The surface this binder covers is a face of strands edged by loops, where greasy and aromatic side chains sit among serines and acidic residues. It belongs to a DUF1822 domain-containing protein from Coelosphaeriaceae, and the binder is a small helical protein of 79 residues. No binding was measured here: the structures and the rankings are all computed.

Target sequence: MGDFLKSCSAIKACKRIMNMISKYEELCQVYAQARQASVESIEVCQGFAETFIAQMGLYFQCPIEIPSYSFDEQGSMHFYPALTLYADPLNPDEQQSELVVVSIALEKYEDCFGVTLFPWEDSFQIIENEVETFTPVYDYIFEKVKESYANSMIAVNNNTNKSIRNLGWDS
Starting binder sequence: SEEERERRLREIADIIAELFKSGRPEEAEEYLKDADSEDVNFVGKAINKNPDLTDEEKQKIFQFLFFKMFRLYREAKNQ

Predicted structure:
């Protein structure tokens, strides 16, 4: 396959084209650089989110789920950590439970991460390797979960159902 | 009037609910193009109370509303 494209004339034409930076090649280089920067930003935010979730699990002493995440056009991450609550956590089988979902926007700044909790729009600055900066966010979530149950009705179902509570929208 | 604003926002919430149920969520943004954060919050509470939405449908709509609220929040910070 493929030696018939190597005539002397075709080889010279290919080499001249390869030695010139076209407008198209320059645009491709700009695209590639922008793409790489976006990939790196996404990876940084994903790594932080993994750390944030791991520390949240340690704080609450329960598994934390991430049902979904997405990025907006400016590179900010939106993710939805969730925890399951049981009336009797020692016997989770065959009882009703509720999945509590928190909506979090994450922004990468030069020296920290900005974490904003919705719908309250309260923001925190977190430094990835300083666990003490994480705790105020978890304290806030803890208090908001308690407020949610104090102020709103629980969905009751007679089957093995897992209802969803979207924290902050239940008032 | 505040009463008229709230009626309009409840109508918007119903339209958004129908768009998501009918598989047309991309059309929802147009109905919130002039909304501020208080308007979006009101719509979110109306969605939460909507008995015709499943929990899964509500969660998808809340994700859409959160994106909108964050854009508004960011714009307000930059002004």
């Amino acid at each position: 396959m493929g030696d018939f494209l190597k005539s002397c004339s075709a080889i010279k034409a290919c080499k001249r084209i390869m030695n010139m930076i076209s407008k198209y090649e320059e645009l491709c280089q700009v695209y590639a650089q922008a793409r790489q920067a976006s990939v790196e930003s996404i990876e940084v935010c994903q790594g932080f989110a993994e750390t944030f979730i791991a520390q949240m699990g340690l704080y609450f002493q329960c598994p934390i789920e991430i049902p979904s995440y997405s990025f907006d056009e400016q590179g900010s991450m939106h993710f939805y950590p969730a925890l399951t609550l049981y009336a009797d956590p020692l016997n989770p089988d065959e009882q009703q439970s509720e999945l509590v979902v928190v909506s979090i926007a994450l922004e990468k700044y030069e020296d920290c991460f900005g974490v904003t909790l919705f719908p309250w729009e309260d923001s925190f600055q977190i430094i990835e390797n300083e666990v003490e900066t994480f705790t105020p966010v978890y304290d806030y979530i803890f208090e908001k979960v308690k407020e949610s149950y104090a102020n709103s009705m629980i969905a009751v179902n007679n089957n093995t159902n897992k209802s969803i509570r979207n924290l902050g929208w239940d008032s | 009037s505040e009463e008229e604003r709230e009626r309009r926002l409840r109508e918007i919430a119903d339209i958004i609910a129908e768009l998501f149920k009918s598989g047309r969520p991309e059309e929802a943004e147009e109905y919130l193009k002039d909304a501020d954060s208080e308007d979006v919050n009101f719509v979110g509470k109306a969605i939460n109370k909507n008995p015709d939405l499943t929990d899964e449908e509500k969660q998808k709509i809340f994700q859409f509303l959160f994106f909108k609220m964050f854009r508004l929040y960011r714009e307000a910070k930059n002004q």

Two binder helices do the work. Helix 4 carries most of the contacts: F62, F66, F67, M69, F70 and Y73 lie over target residues such as H78, Y80, F118 and W169, while D55 hydrogen-bonds to the backbone of target I164 and R74 pairs with target D72. Helix 3 adds S37, which hydrogen-bonds to target E121, and N48, which sits against target W169. Each candidate below is compared with the parent, meaning the best-ranked design at that point.

Problem: R71 is a charged residue on helix 4 of the binder. What happens if it becomes a neutral, greasy methionine, R71M?

Solution: The candidate ranks level with the parent, which stays as it is. In the parent, R71 only grazes target E73, and M71 finds no steady partner on the target at all. Little contact is at stake, which probably explains why so little changes.

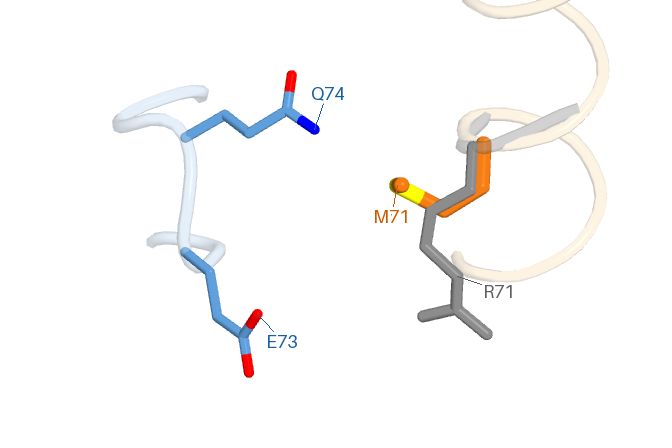
Close-up of R71M near target residues E73 and Q74, with the old side chain in gray, the new one in orange and the target's residues in blue. Throughout, dashed lines are the polar contacts of just the one model drawn; the discussion ignores those that don't recur across predictions.

Problem: V40 and N41 are neighbors on helix 3. Can the binder take V40P and N41G together?

Solution: This pair ranks far worse, and the parent is kept. Before the change, V40 lightly touches target W169, and N41 brushes target P119 and W169. Afterwards the model no longer places the binder with any confidence, so there are no new contacts to read. Proline and glycine both tend to disrupt helices, which may be the cause, but the pair can't be split into separate effects.

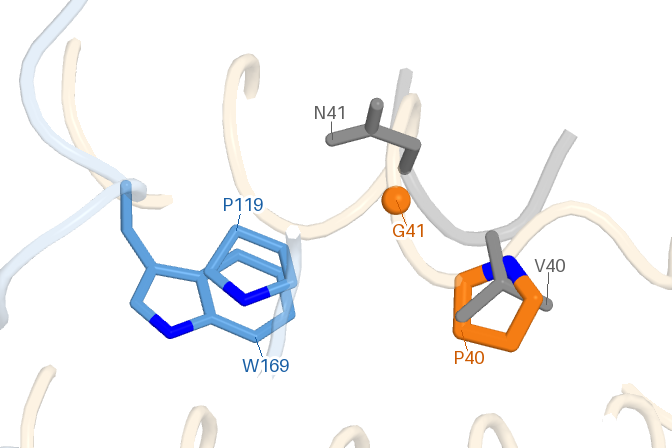
Close-up of V40P and N41G near target residues P119 and W169.

Problem: F66 is in the middle of helix 4. How does the binder fare with a small polar residue there, F66N?

Solution: The mutation is computed to be strongly favorable, and N66 joins the parent. F66 lies against target Y80, S103 and F118. N66 keeps F118 and adds a hydrogen bond to S103. A plausible reason is that phenylalanine has no polar group to offer that serine, whereas asparagine does. Nearby, N48 gains a hydrogen bond to target N166, while Y73 loses its packing on target T116.

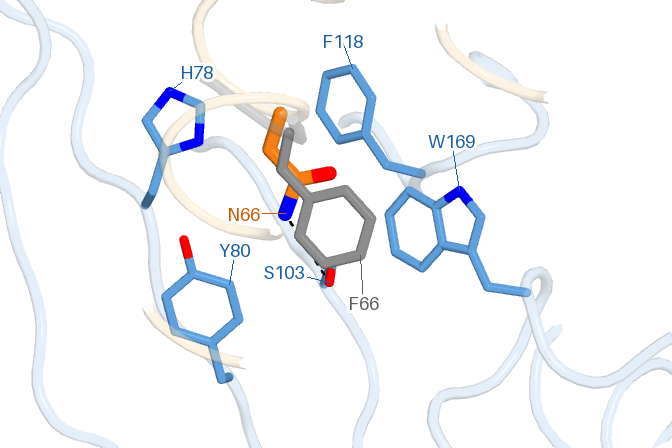
Close-up of F66N near target residues H78, Y80, S103, F118 and W169.

Problem: S37 is on helix 3 and F62 on helix 4. What do S37K and F62S do in combination?

Solution: The candidate ranks far worse than the parent, so neither mutation is kept. K37 does well on paper, replacing a hydrogen bond to target E121 with a salt bridge to the same residue. F62, however, rests on both target N166 and W169, and S62 reaches only W169. The loss of a large aromatic surface may outweigh the new charge pair, though this candidate alone can't prove it.

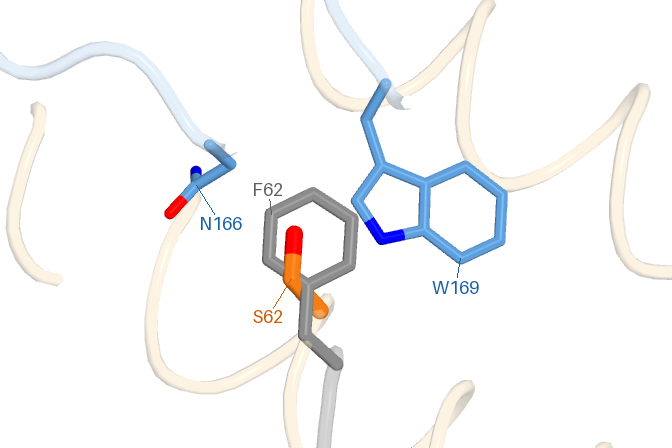
Close-up of F62S near target residues N166 and W169.

Problem: Q59 and F70 both lie on helix 4. What if one gains a ring and the other a hydroxyl, as Q59F and F70Y?

Solution: Together they are inferior by the score, and the parent stands. Q59 gives up its hydrogen bond to target N166, and F59 settles against target Y80. Y70 keeps most of the packing of F70, including target H78, A105 and F118, and gains a hydrogen bond to target E107. These contacts look like a fair trade, so they don't explain the predicted loss.

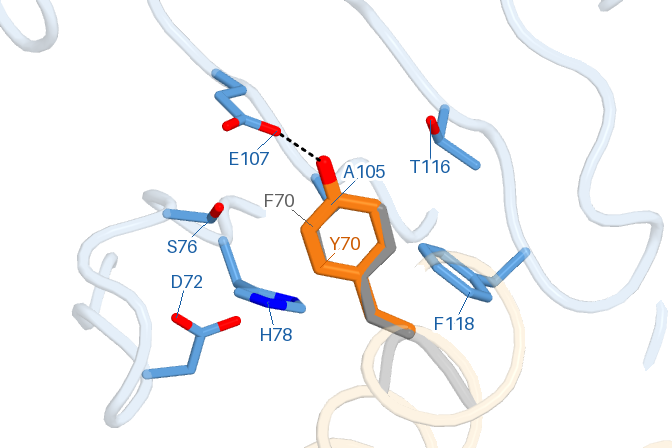
Close-up of F70Y near target residues D72, S76, H78, A105, E107, T116 and F118.

Problem: D55 sits early in helix 4, well before R71. Can the binder lose the negative charge at one and shorten the positive side chain at the other, with D55N and R71K?

Solution: The pair is computed to be highly unfavorable, and the parent is unchanged. N55 still packs on target I164, as D55 did. R71 in this parent forms a salt bridge with target E73, and K71 barely reaches it. The weakened charge pair could contribute, but two positions changed at once and the blame can't be assigned here.

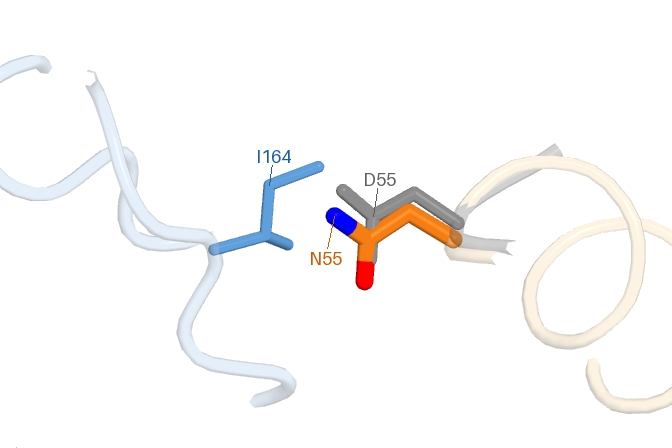
Close-up of D55N near target residue I164.

Problem: N66 and F70 are one helical turn apart on helix 4. What do two tyrosines do there, N66Y and F70Y?

Solution: The candidate ranks better, and both tyrosines enter the parent. N66 touches only target S103 and F118. Y66 packs on those two plus H78 and Y80, and hydrogen-bonds to H78 and to the backbone of I104. Y70 hydrogen-bonds to target S76 and E107 while still packing on H78, A105 and F118. Tyrosine can offer a broad ring and a polar group at once, which seems to suit this mixed surface. How much each one contributes is unknown.

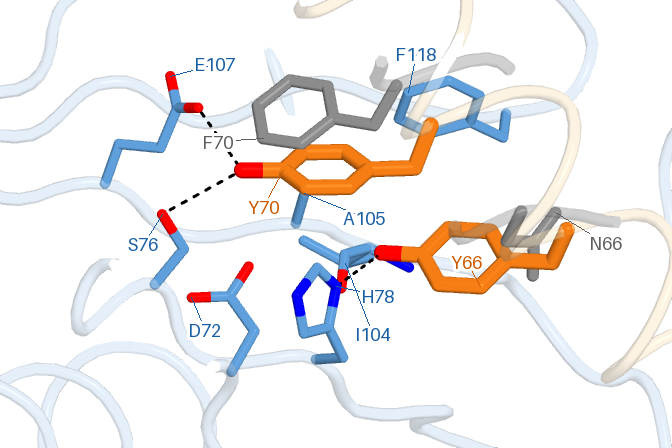
Close-up of N66Y and F70Y near target residues D72, S76, H78, I104, A105, E107 and F118.

Problem: How does D55N behave on its own, now that the parent has its two tyrosines?

Solution: It is far inferior by the score, and D55 stays. In the parent, D55 packs on target I164. N55 makes only fleeting contact with I164 and with target K162. Asparagine is almost the same size as aspartate but has no charge, so the missing negative charge is the likeliest culprit.

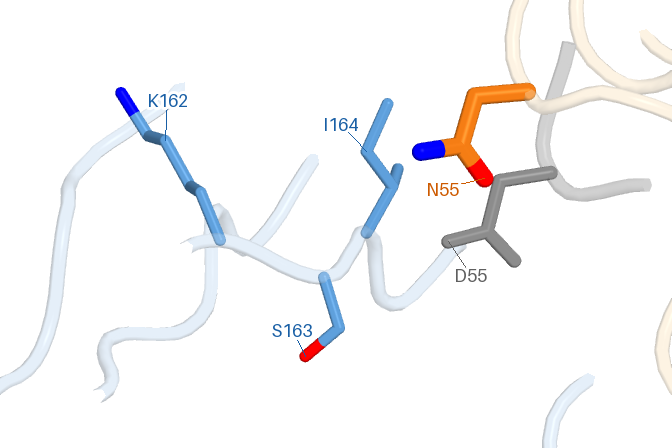
Close-up of D55N near target residues K162, S163 and I164.

Problem: Does D55N fare differently when it comes with Q63M, a greasy replacement further along helix 4?

Solution: The double mutant ranks worse, and the parent is retained. Both new residues hold the old packing: N55 on target I164 and M63 on target Y80. The listed contacts therefore don't account for the drop. Lost charge at position 55 would fit, but the pair doesn't isolate it.

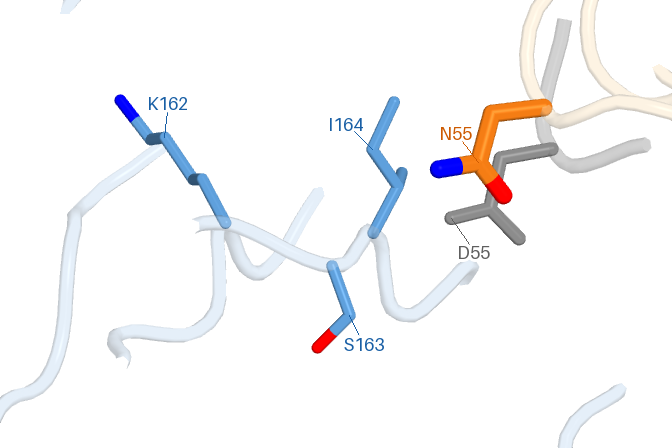
Close-up of D55N, from the candidate that also carries Q63M, near target residues K162, S163 and I164.

Problem: What does Q59F do by itself, in a parent that already has Y66 and Y70?

Solution: This time the mutation is computed to be favorable, and F59 joins the parent. Q59 packs on target I164 and hydrogen-bonds to target N166. F59 turns to a different set of neighbors: target P67, S68, Y80 and V101. An aromatic ring probably suits that largely greasy patch better than an amide does. The surroundings shift too, with D55 now hydrogen-bonding to the backbone of target I164 and Q63 to target S68, while N48 loses its bond to the backbone of target W169.

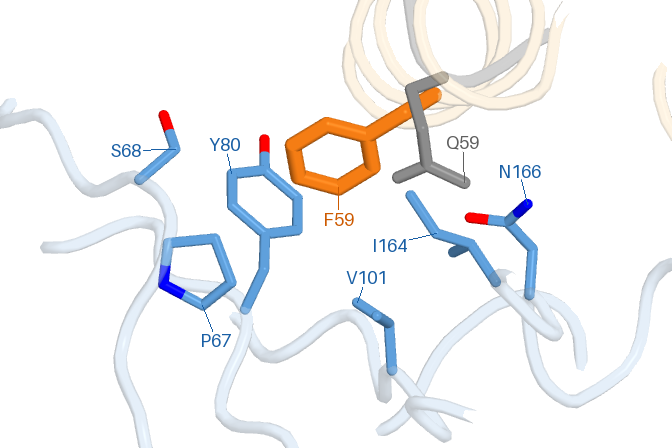
Close-up of Q59F near target residues P67, S68, Y80, V101, I164 and N166.

Problem: Can the binder trim K45 on helix 3 and swap the new ring at 59 for a smaller greasy side chain, as K45A and F59L?

Solution: The candidate ranks far worse, so the parent keeps K45 and F59. K45 packs on target S171, which A45 hardly meets. F59 covers P67, S68, Y80 and V101, whereas L59 holds only V101 and picks up I164. Y66 also loses its hydrogen bonds to the backbones of target I104 and A105. Less side chain at both positions probably means less surface covered, with the shares unknown.

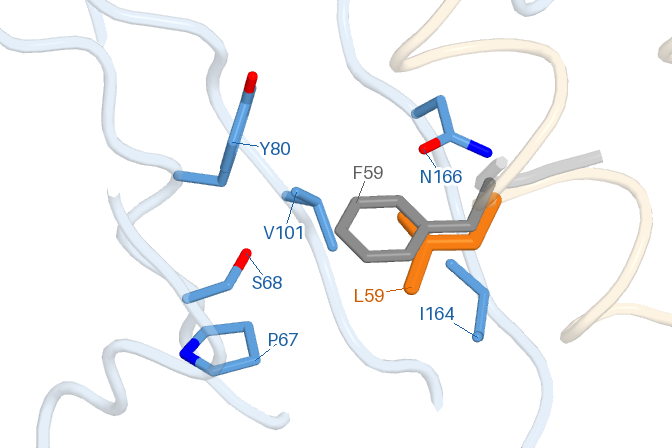
Close-up of F59L near target residues P67, S68, Y80, V101, I164 and N166.

Problem: With F59 in place, D55 has a hydrogen bond to the target. Does D55N alone still matter?

Solution: It does, and it ranks worse than the parent, which keeps its aspartate. D55 both packs on target I164 and hydrogen-bonds to its backbone; N55 only packs. As before, the charge is what asparagine lacks, and here the hydrogen bond goes with it.

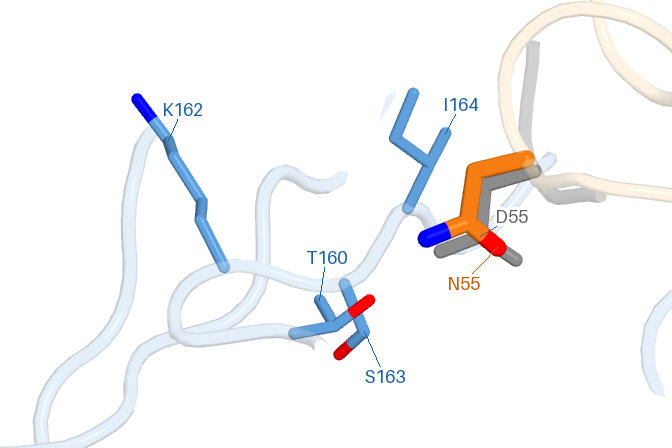
Close-up of D55N near target residues T160, K162, S163 and I164.

Problem: N41 lies on helix 3 and M69 on helix 4. How do two branched greasy residues, N41V and M69I, perform together?

Solution: They are inferior by the score, and the parent remains. V41 touches the target as lightly as N41 did, and I69 packs on the same target residues as M69: F118, P119 and W169. The visible losses lie elsewhere, where Y66 drops its bond to the backbone of target A105 and Y70 its packing on E107. The direct contacts give no clear reason for the result.

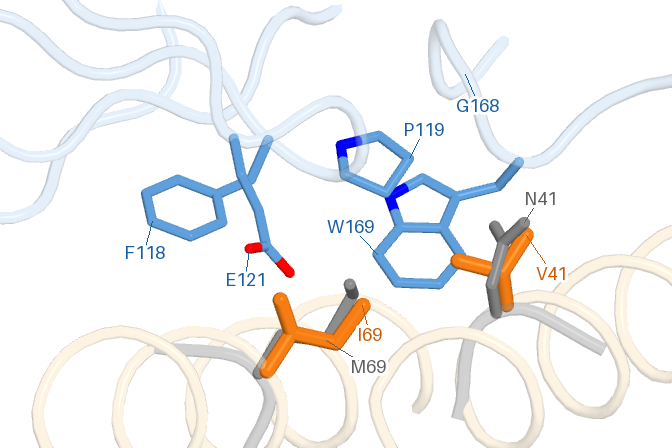
Close-up of N41V and M69I near target residues F118, P119, E121, G168 and W169.

Problem: What if the binder takes S37K on helix 3 along with Q63M on helix 4?

Solution: The candidate is on a par with the parent, and neither mutation is adopted. K37 again swaps a hydrogen bond to target E121 for a salt bridge. M63 still packs on target Y80 but loses the hydrogen bond that Q63 makes to target S68. Gains and losses may roughly cancel.

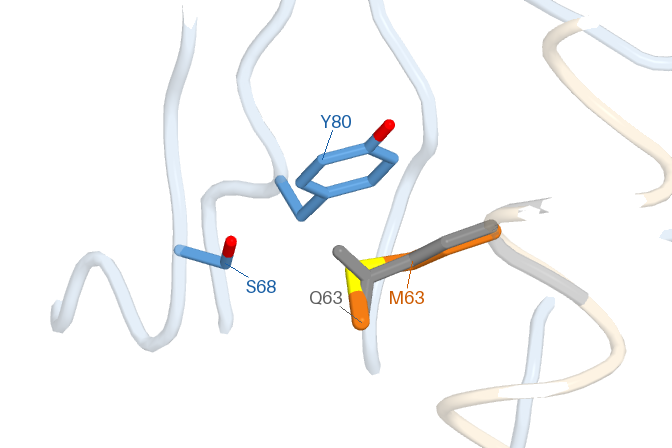
Close-up of Q63M, from the candidate that also carries S37K, near target residues S68 and Y80.

Problem: How does the binder respond to D55M and Y70K, which put a greasy residue at one position and a positive charge at the other?

Solution: The pair ranks far worse, and the parent holds. D55 loses its place beside target I164, and Y70 its packing on H78, A105, E107 and F118 along with its bond to E107. The model is not sure how this candidate would sit on the target, so no replacement contacts can be trusted. Lysine has no aromatic ring to lay against that patch, which may be part of the trouble.

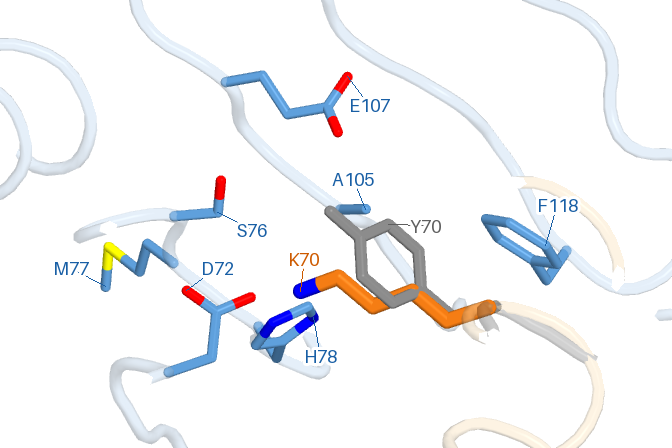
Close-up of Y70K laid onto the earlier design's pose, near target residues D72, S76, M77, H78, A105, E107 and F118.

Problem: What does Q63M do alone?

Solution: It ranks about even with the parent, so Q63 stays. M63 keeps the packing on target Y80 and gives up the hydrogen bond to target S68. Methionine's greasy side chain may make up for the lost polar contact.

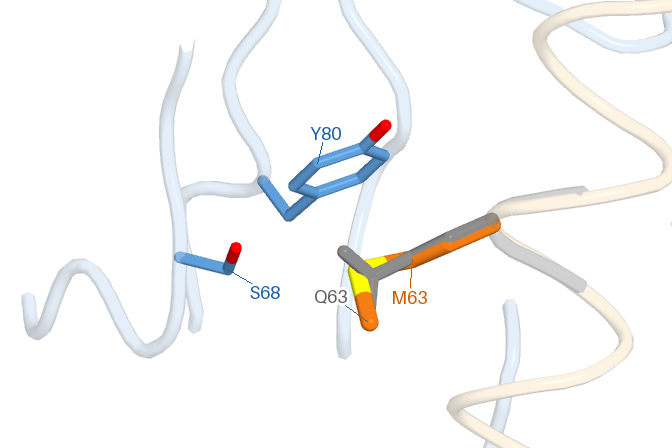
Close-up of Q63M near target residues S68 and Y80.

The best-ranked design is therefore the parent with F59, Y66 and Y70, which differs from the starting binder at those three positions. It is predicted to be far better than the start, and its modelled interface is confident.

Final binder sequence: SEEERERRLREIADIIAELFKSGRPEEAEEYLKDADSEDVNFVGKAINKNPDLTDEEKFKIFQFLYFKMYRLYREAKNQ

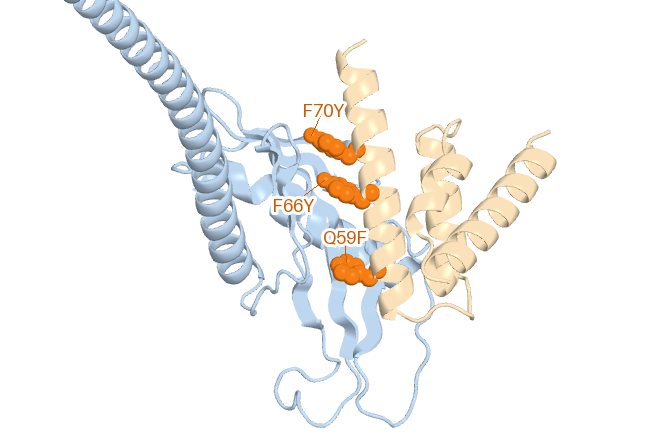
The whole final complex, with the target in pale blue, the binder in pale orange and the side chains that differ from the start shown as orange spheres.

What does this target want from a binder? The predictions favor a helix that lays aromatic rings with some polar character across the strands. Position 66 is the center of this. Asparagine ranks far above phenylalanine there, and tyrosine, arriving together with Y70, ranks higher still, so a polar group facing S103, H78 and the I104 backbone looks valuable. At position 70, tyrosine reaches E107 while covering H78, A105 and F118, but its own share is unsettled: it appears in one pair that ranks better and one that ranks worse.

Position 59 favors phenylalanine over the patch of P67, Y80 and V101, once the tyrosines are present. Leucine there fared badly, though only alongside K45A. Position 55 gives the steadiest lesson: keep aspartate next to I164, because every candidate without it ranks lower, including asparagine on its own twice. A large aromatic at 62, against N166 and W169, also looks worth keeping, although serine was tried there only with S37K.

Other positions are more forgiving. Methionine matches glutamine at 63 and arginine at 71, and lysine at 37 shows no clear gain despite its salt bridge with E121. The predictions advise against proline and glycine together at 40 and 41, and against giving up the charge at 55. They also show that a new contact is no guarantee of a better rank.